The target is lipid A biosynthesis acyltransferase from Chloroflexota, possibly just one domain of it.

Target sequence: MTTSRINLQTLTNSRFGVWLALAISKHTPPWLGYRIADFGAAITAARRHSPLVRALRANQWVISGGGLSEKELRRAVYEVLHQHTHGLYDFYHNLDRPQEVLRRTDFDPSFAGLFEQVKSGQHPALFLTPHTSNFDLAGRSLALRGLNFQVLSFPRPPSGYQLQNRIRTEVGIEVTPMGIEATQKAKQRLRSGGVVLTGLDRPLADARLRPRFFGRPAPLPVAYVHLALQCGVPMYVVACVSPRPHFYRLVCSPPIWPQPHPDRDSELLLNTEAVLAEAEKIIRAYPRQWAMFYPVWPEVQV

Starting minibinder sequence: MKYTPKDFVDALENVVKNALKGSLNDEDYRKAAYDLFKVLFPDDDSEENFEKFLKYMKKFMKEFKKFLE

Folding the sequences together gives this model.
Amino acid sequence: MTTSRINLQTLTNSRFGVWLALAISKHTPPWLGYRIADFGAAITAARRHSPLVRALRANQWVISGGGLSEKELRRAVYEVLHQHTHGLYDFYHNLDRPQEVLRRTDFDPSFAGLFEQVKSGQHPALFLTPHTSNFDLAGRSLALRGLNFQVLSFPRPPSGYQLQNRIRTEVGIEVTPMGIEATQKAKQRLRSGGVVLTGLDRPLADARLRPRFFGRPAPLPVAYVHLALQCGVPMYVVACVSPRPHFYRLVCSPPIWPQPHPDRDSELLLNTEAVLAEAEKIIRAYPRQWAMFYPVWPEVQV
Amino acid sequence: MKYTPKDFVDALENVVKNALKGSLNDEDYRKAAYDLFKVLFPDDDSEENFEKFLKYMKKFMKEFKKFLE
Repeated sequence: MTTSRINLQTLTNSRFGVWLALAISKHTPPWLGYRIADFGAAITAARRHSPLVRALRANQWVISGGGLSEKELRRAVYEVLHQHTHGLYDFYHNLDRPQEVLRRTDFDPSFAGLFEQVKSGQHPALFLTPHTSNFDLAGRSLALRGLNFQVLSFPRPPSGYQLQNRIRTEVGIEVTPMGIEATQKAKQRLRSGGVVLTGLDRPLADARLRPRFFGRPAPLPVAYVHLALQCGVPMYVVACVSPRPHFYRLVCSPPIWPQPHPDRDSELLLNTEAVLAEAEKIIRAYPRQWAMFYPVWPEVQV
Repeated sequence: MKYTPKDFVDALENVVKNALKGSLNDEDYRKAAYDLFKVLFPDDDSEENFEKFLKYMKKFMKEFKKFLE
């Protein structure tokens, strides 16, 4: 009869609850904030039948090559959530501490040279990013270091993403939901020597094409290939990784030049699979840092 | 981990209940705050560290109560 849902769960599922959690993160000292994050990760992981935990289990199982026992899957889910909740705390706690953001981030040599080239505004590039580690903090660090870029985001983002997109705009990141207008702006920016960034690993509900990712067809975006081809620009897989706790490093792939193909579907698939192959290398190096809470392979249930 | 997620939720709910029912300076609130402190830091026996935690929790709960009004 009476709902037995706890007040904490209600707070985390509403706009008020999200706002309160963010305010707590902003004002809670790190020694306490990280402990709260630990329990937040444990609480979330304990909801084994939730869509979020099921997606994490399936995704971790696939990227392991099917080699994880039940105990190892539960541990993997917790480790992903632990990394993510600590990353969220670091992001929100330091929104008004730009020097701390700069101190906690750096560039791998693979990315440092590319960054100087793209910062000049004379090296157009399409950045494709897997959702790894503290990708929001990494993006903020790029803006703080003077990179101007446009983000192509999902249309009608979830309410938590709406707040995050507002935060991105406050540091000069141009956030545009995908559509005709955003694509035209992206083309103009790329043709002027600028940078456009979009995610590569968010599964689509109604994907027509299914590029292979970790050896399995997945309903992942392919449309960015057309953008790169039409503008004649290289693609780079750019990712955040955490080589040690609470420190965040940007890495990137070599340039991936889009290849035209007479068959349109093959053109999208082959170029996307080249991008995904570079993302696989990064995810394999840091599998527990892949913060993918949607089922990338919907047919996989473990 | 010595304490479970349920222990954390129960201790946190008890802190909130006591904060809303009475004074943030009374012994019922202090006891609830100590129980939460033990869940978060089970190996910390320091009265000094508990007093720091208690001060922070009082400040936060005072602002939270204002927000609810």

All structures and outcomes here were computed, and none has been tested at the bench.

## Mutant 1: V16M

The first mutant carried V16M and was predicted to bind about as strongly as the parent, meaning the best design so far, here the starting one. Position 16, in the binder's first helix, made no consistent contact with the target as either valine or the longer methionine.

Elsewhere, binder V9 picked up target I43, and binder F60 and F64 picked up target W19. Binder Y56 lost its hydrogen bond to target T28 and its packing against T28 and L32. These gains and losses may have cancelled out, and the parent was kept.

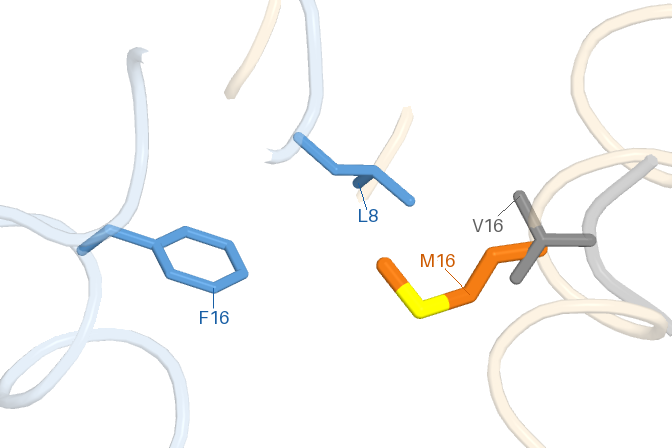
V16M near target L8 and F16, with the old side chain in gray, the new one in orange and target residues in blue. Dashes in these pictures mark polar contacts in a single prediction; only those that persist from model to model count as bonds in the text.

## Mutant 2: V9I and F41D

For predicted binding, V9I with F41D was severely detrimental. In the parent, V9 in the first helix only grazed target I6, L8 and I43, while F41, in the loop after the second helix, lay against target W31, L32 and R35. The mutant could not be placed reliably on the target, so its contacts were unknown.

Isoleucine adds just one carbon to valine, whereas aspartate replaces a broad, oily ring with a small charge. Even with an arginine nearby, that makes F41D the likelier culprit, although neither swap was tried alone. Both were dropped.

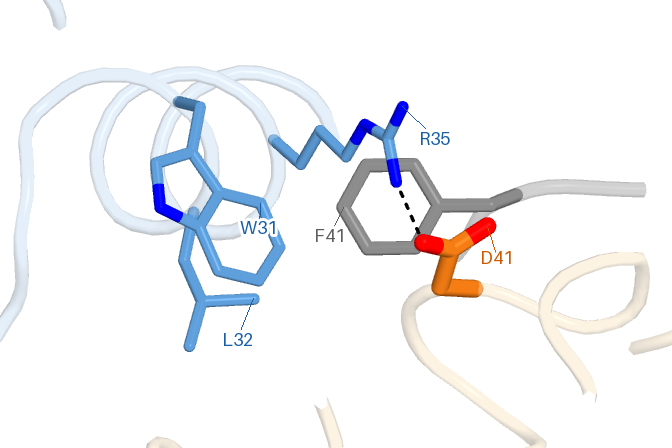
F41D beside target W31, L32 and R35.

## Mutant 3: V9R and L40I

The binder with V9R and L40I was predicted to underperform the parent. L40, in the binder's second helix, had rested on target R35 and F39 and made a backbone hydrogen bond to R35. No dependable binding pose emerged for the mutant.

Isoleucine keeps the same backbone groups, but it branches closer to the main chain and may have fitted less well. Arginine at position 9, meanwhile, would bring a charge toward the target's nonpolar I6, L8 and I43. Either could account for the loss, and the parent stayed.

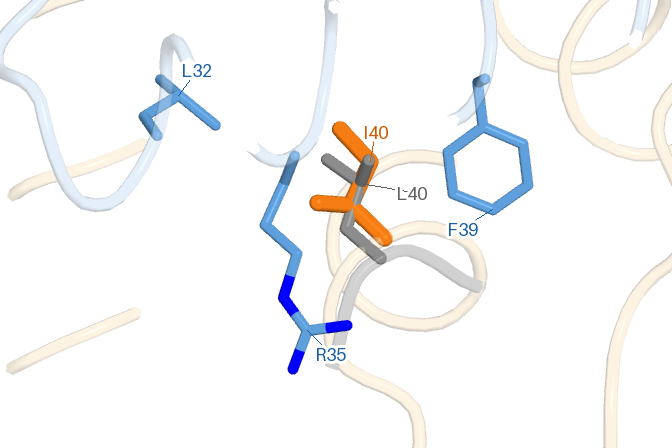
L40I beside target L32, R35 and F39.

## Mutant 4: F67Y

F67Y against the parent was a tie in predicted binding. Near the end of the binder's third helix, phenylalanine and tyrosine both packed against target F16 and W19, and the mutant also brought binder V9 onto target I43. Tyrosine keeps the aromatic ring, so the position apparently had room for a hydroxyl without profiting from it. The swap was not adopted.

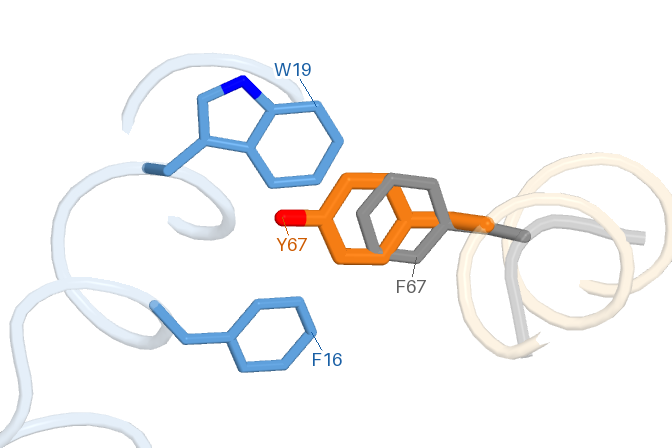
F67Y beside target F16 and W19.

## Mutant 5: F41Y and Y56S

With F41Y and Y56S swapped in, the design ended up a weaker binder in the predictions, with no trustworthy pose. In the parent, Y56 in the third helix had hydrogen-bonded to target T28 and covered T28, P29 and L32. Serine keeps a hydroxyl but has neither the ring nor the reach.

Tyrosine at position 41 added a polar tip to the ring that had sat against target W31, L32 and R35. Lost packing at 56, an awkward hydroxyl at 41, or both could have been responsible. Neither swap was kept.

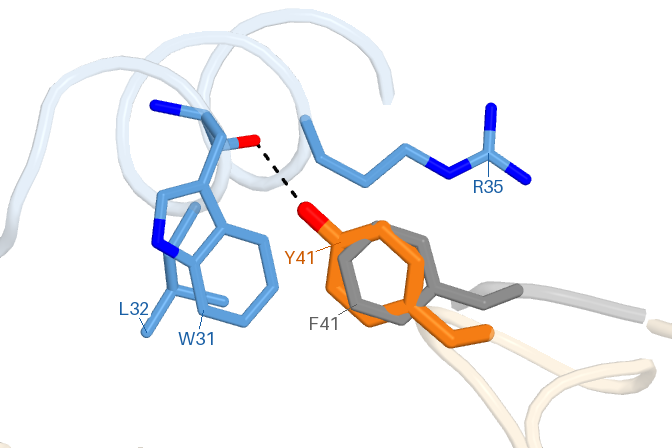
F41Y beside target W31, L32 and R35.

## Mutant 6: P5L and V9E

The next mutant combined P5L and V9E, both in the first helix, and was expected to bind more weakly than the parent. P5 had fitted against target A42 and I43, and the mutant's position on the target was too uncertain to read.

Leucine is nonpolar but bulkier than proline, and it lacks the ring that restrains the backbone. Glutamate, like arginine before it, put a charge at position 9, facing an oily surface. That surface may disfavor either sign of charge, but both mutants carried a second swap. The parent remained in place.

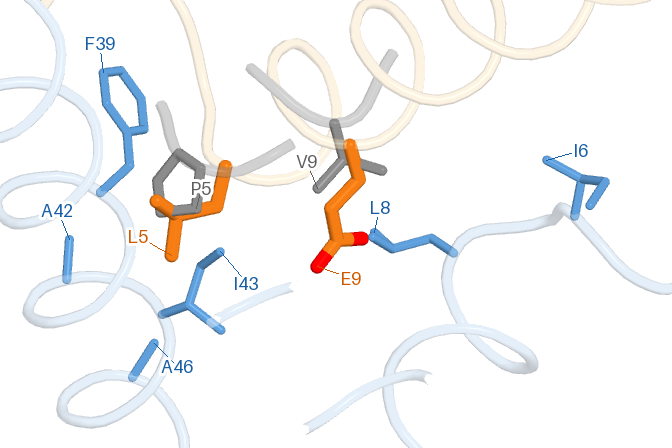
P5L and V9E near target I6, L8, F39, A42, I43 and A46.

## Mutant 7: M1L and F53Y

For binding to the target, M1L with F53Y was predicted to be neutral. At the binder's N-terminus, leucine leaned on target F39 as methionine had. In the third helix, F53 had touched target W31 and L32, while Y53 retained only L32.

Binder Y56 again lost its hydrogen bond to target T28 and its packing on T28 and L32. In exchange, binder V9, E63 and F64 gained contacts with target I43, H27 and W19, respectively. These conservative swaps seemed tolerable together, but they were not carried forward.

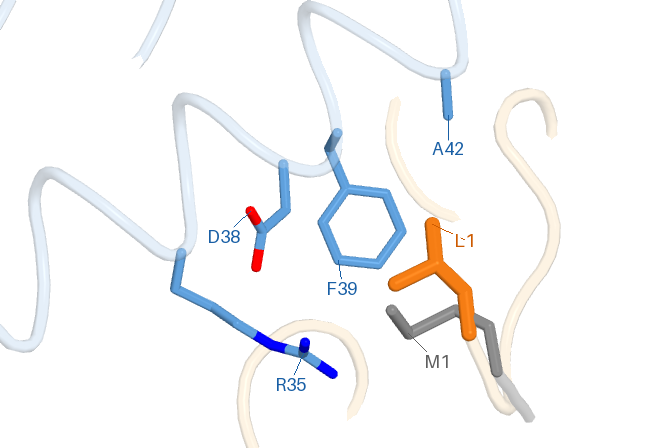
M1L near target R35, D38, F39 and A42.

## Mutant 8: F53Q

The binder with F53Q fell far short of the parent in predicted binding and had no convincing pose. As a lone swap, this pinned the loss on position 53. Glutamine offers a flexible, polar amide where phenylalanine had laid a ring against target W31 and L32.

Since tyrosine had been tolerated alongside M1L, the position seemed to need a large ring, perhaps to support the binder's own fold as well as the interface. F53 was retained.

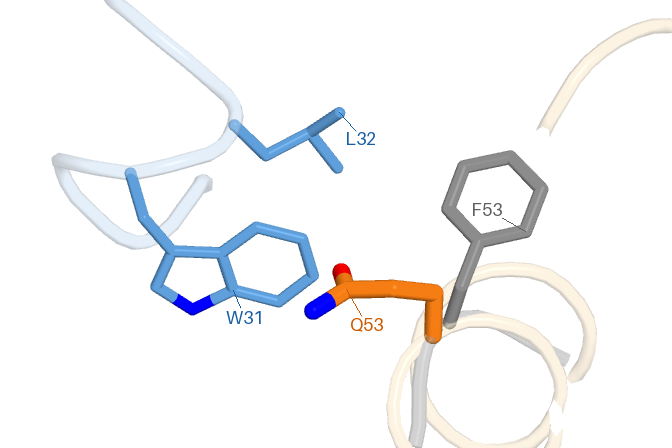
F53Q beside target W31 and L32, with the mutant laid onto the parent's pose.

## Mutant 9: V39W and F41V

Comparing V39W plus F41V with the parent gave a large predicted advantage to the parent. Binder V39, in the second helix, had sat against target F39, and tryptophan may have been too big for that space. Valine at position 41 was probably too short to span target W31, L32 and R35.

With no reliable pose, neither idea could be checked. Every mutant that replaced F41 had fared worse, though always with another swap present. This pair was discarded too.

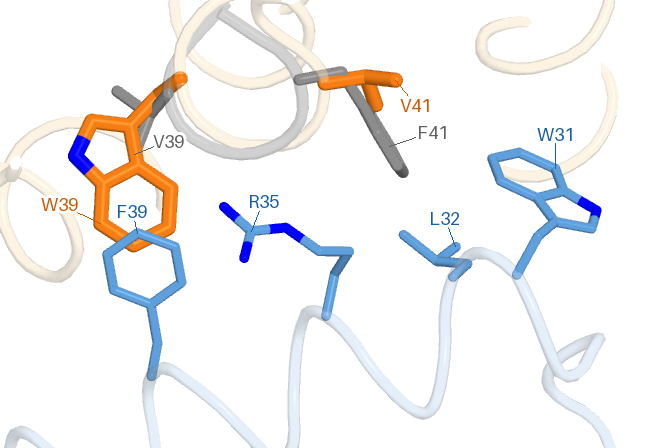
F41V and V39W near target W31, L32, R35 and F39, with the mutant laid onto the parent's pose.

## Mutant 10: P5K and F8N

Swapping in P5K and F8N left a binder predicted to be much weaker, again without a settled pose. In the parent's first helix, P5 and F8 had together covered target F39, A42 and I43. A charged lysine and a small, polar asparagine both prefer water to such a surface, so the pair probably dismantled this hydrophobic patch. Their separate shares were unknown, and the parent was kept.

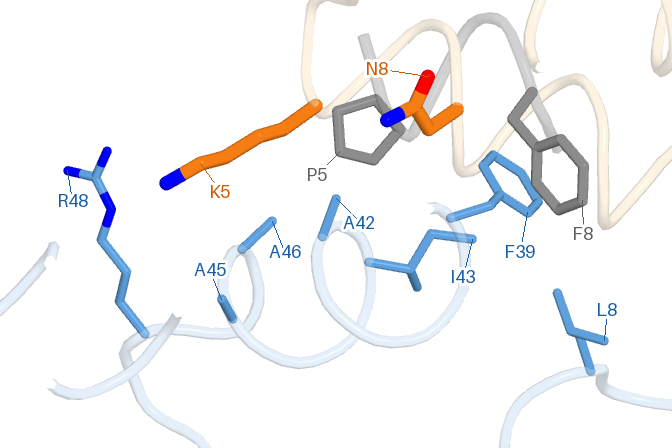
F8N and P5K near target L8, F39, A42, I43, A45, A46 and R48.

## Mutant 11: F60L

This mutant carried F60L alone and was predicted to bind more strongly than the parent. In the third helix, F60 had packed against target I24, whereas L60 met target A23 and H27. Binder V9, L40 and F64 also gained contacts with target I43, I36 and W19, respectively.

The smaller, still hydrophobic leucine may have let the binder settle more snugly. Binder Y56 lost its hydrogen bond and packing with target T28, so that interaction was evidently dispensable. The F60L mutant became the parent.

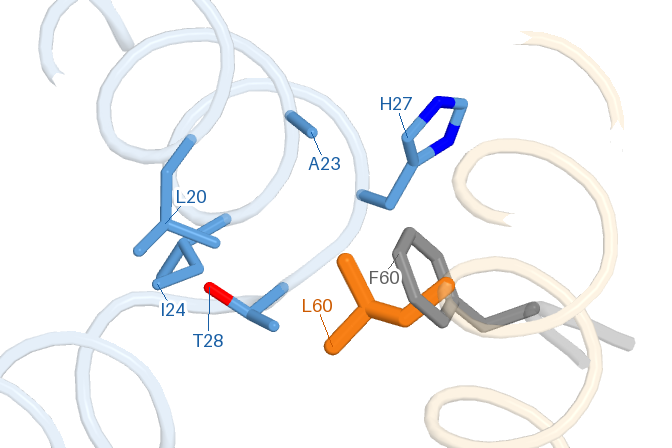
F60L near target L20, A23, I24, H27 and T28.

## Mutant 12: L60Y and F67Y

For predicted binding, L60Y with F67Y was detrimental. Y60 made a hydrogen bond to target T28 but gave up leucine's packing on A23 and H27. Binder L40 lost target I36 and binder F64 lost target W19, although binder L12 gained target L8. Y67 kept the contacts with target F16 and W19.

F67Y had been neutral in the starting design, so suspicion fell on L60Y. With both phenylalanine and tyrosine trailing leucine, a ring seemed too bulky here, and a hydrogen bond apparently could not compensate. The parent kept L60 and F67.

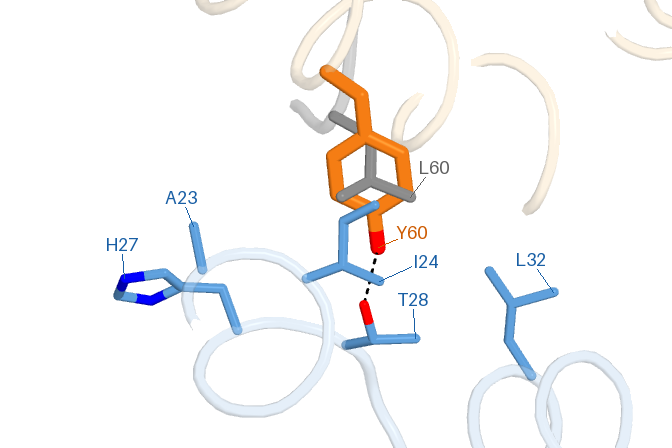
L60Y near target A23, I24, H27, T28 and L32.

## Mutant 13: L12F and V16M

The binder with L12F and V16M was predicted to outbind the parent by a wide margin. Neither L12 nor V16, a turn apart in the first helix, had held a lasting contact with the target. Now F12 reached target L20, M16 reached target I6 and L11, and binder K17 also touched target I6.

The larger hydrophobic side chains appeared to extend the interface onto the target's N-terminal region. V16M alone had made no difference in the starting design, so methionine may have needed F12, L60 or both to make those contacts. L12F was never tried alone. Both swaps joined F60L in the new parent.

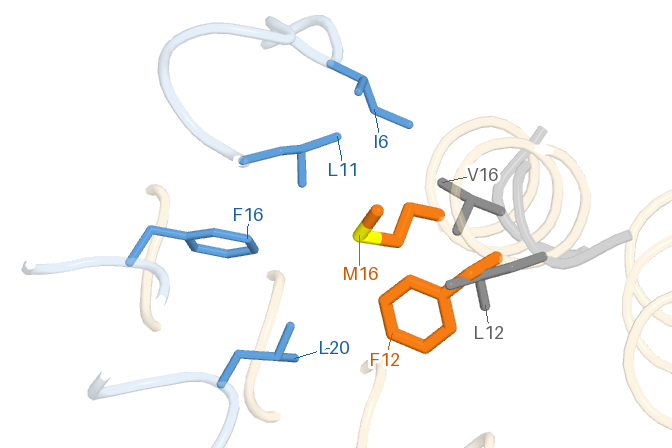
V16M and L12F near target I6, L11, F16 and L20.

## Mutant 14: K52E and F67Y

Set against the parent, K52E with F67Y had the advantage in predicted binding. In the third helix, E52 packed against target W31 just as K52 had, and Y67 kept the contacts with target F16 and W19. Binder K59 gained a contact with target H27.

These contacts did not clearly explain the gain. Reversing the charge at 52 might have suited the lysine-rich helix or the positively charged target R35, but no new salt bridge with the target was seen. F67Y had been neutral only in an earlier background, so neither swap could take sole credit. Both were kept.

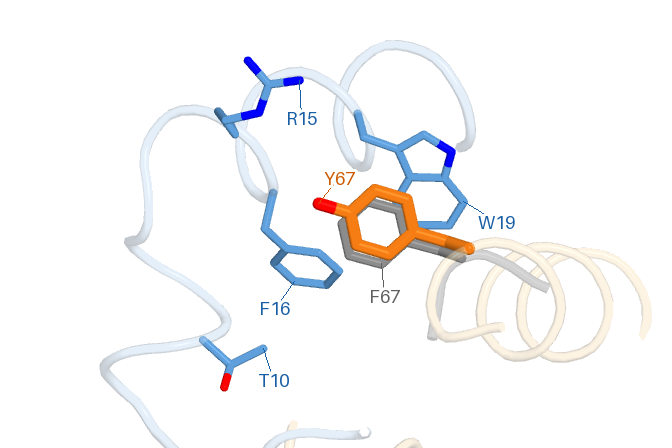
F67Y near target T10, R15, F16 and W19.

## What the predictions favor

The best design overall carried L12F, V16M, K52E, F60L and F67Y. It was predicted to bind far more strongly than the starting design, with a confidently modelled interface.

Final sequence: MKYTPKDFVDAFENVMKNALKGSLNDEDYRKAAYDLFKVLFPDDDSEENFEEFLKYMKKLMKEFKKYLE

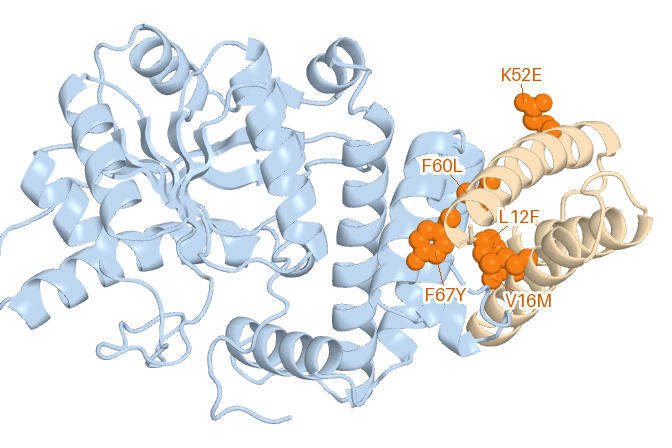
The whole final complex, with the target in pale blue, the binder in pale orange and the side chains that differ from the start as orange spheres.

The predictions favor broad hydrophobic coverage of this target. In the binder's first helix, P5, F8 and a small nonpolar V9 covered target F39, A42 and I43. Larger nonpolar residues at 12 and 16 reached target I6, L11 and L20, while binder E13 hydrogen-bonded to the backbone of target N7 and L8. Binder V39, L40 and F41 held the target stretch from W31 to F39, with L40 making a backbone hydrogen bond to R35.

Along the third helix, the predictions favor a ring at 53 against target L32, and leucine at 60 against target A23 and I24. Binder Y56 covered target P29 and W31, and aromatic residues at 64 and 67 met target F16 and W19. Glutamate at 52 with tyrosine at 67 was favored as a pair.

The clearest things to avoid are glutamine in place of the ring at 53 and a bulky ring at 60, even one that offers a hydrogen bond. On the less certain evidence of paired swaps, the predictions also disfavor charged or polar residues at 5, 8 and 9, tryptophan at 39, serine at 56, and replacing P5, L40 or F41.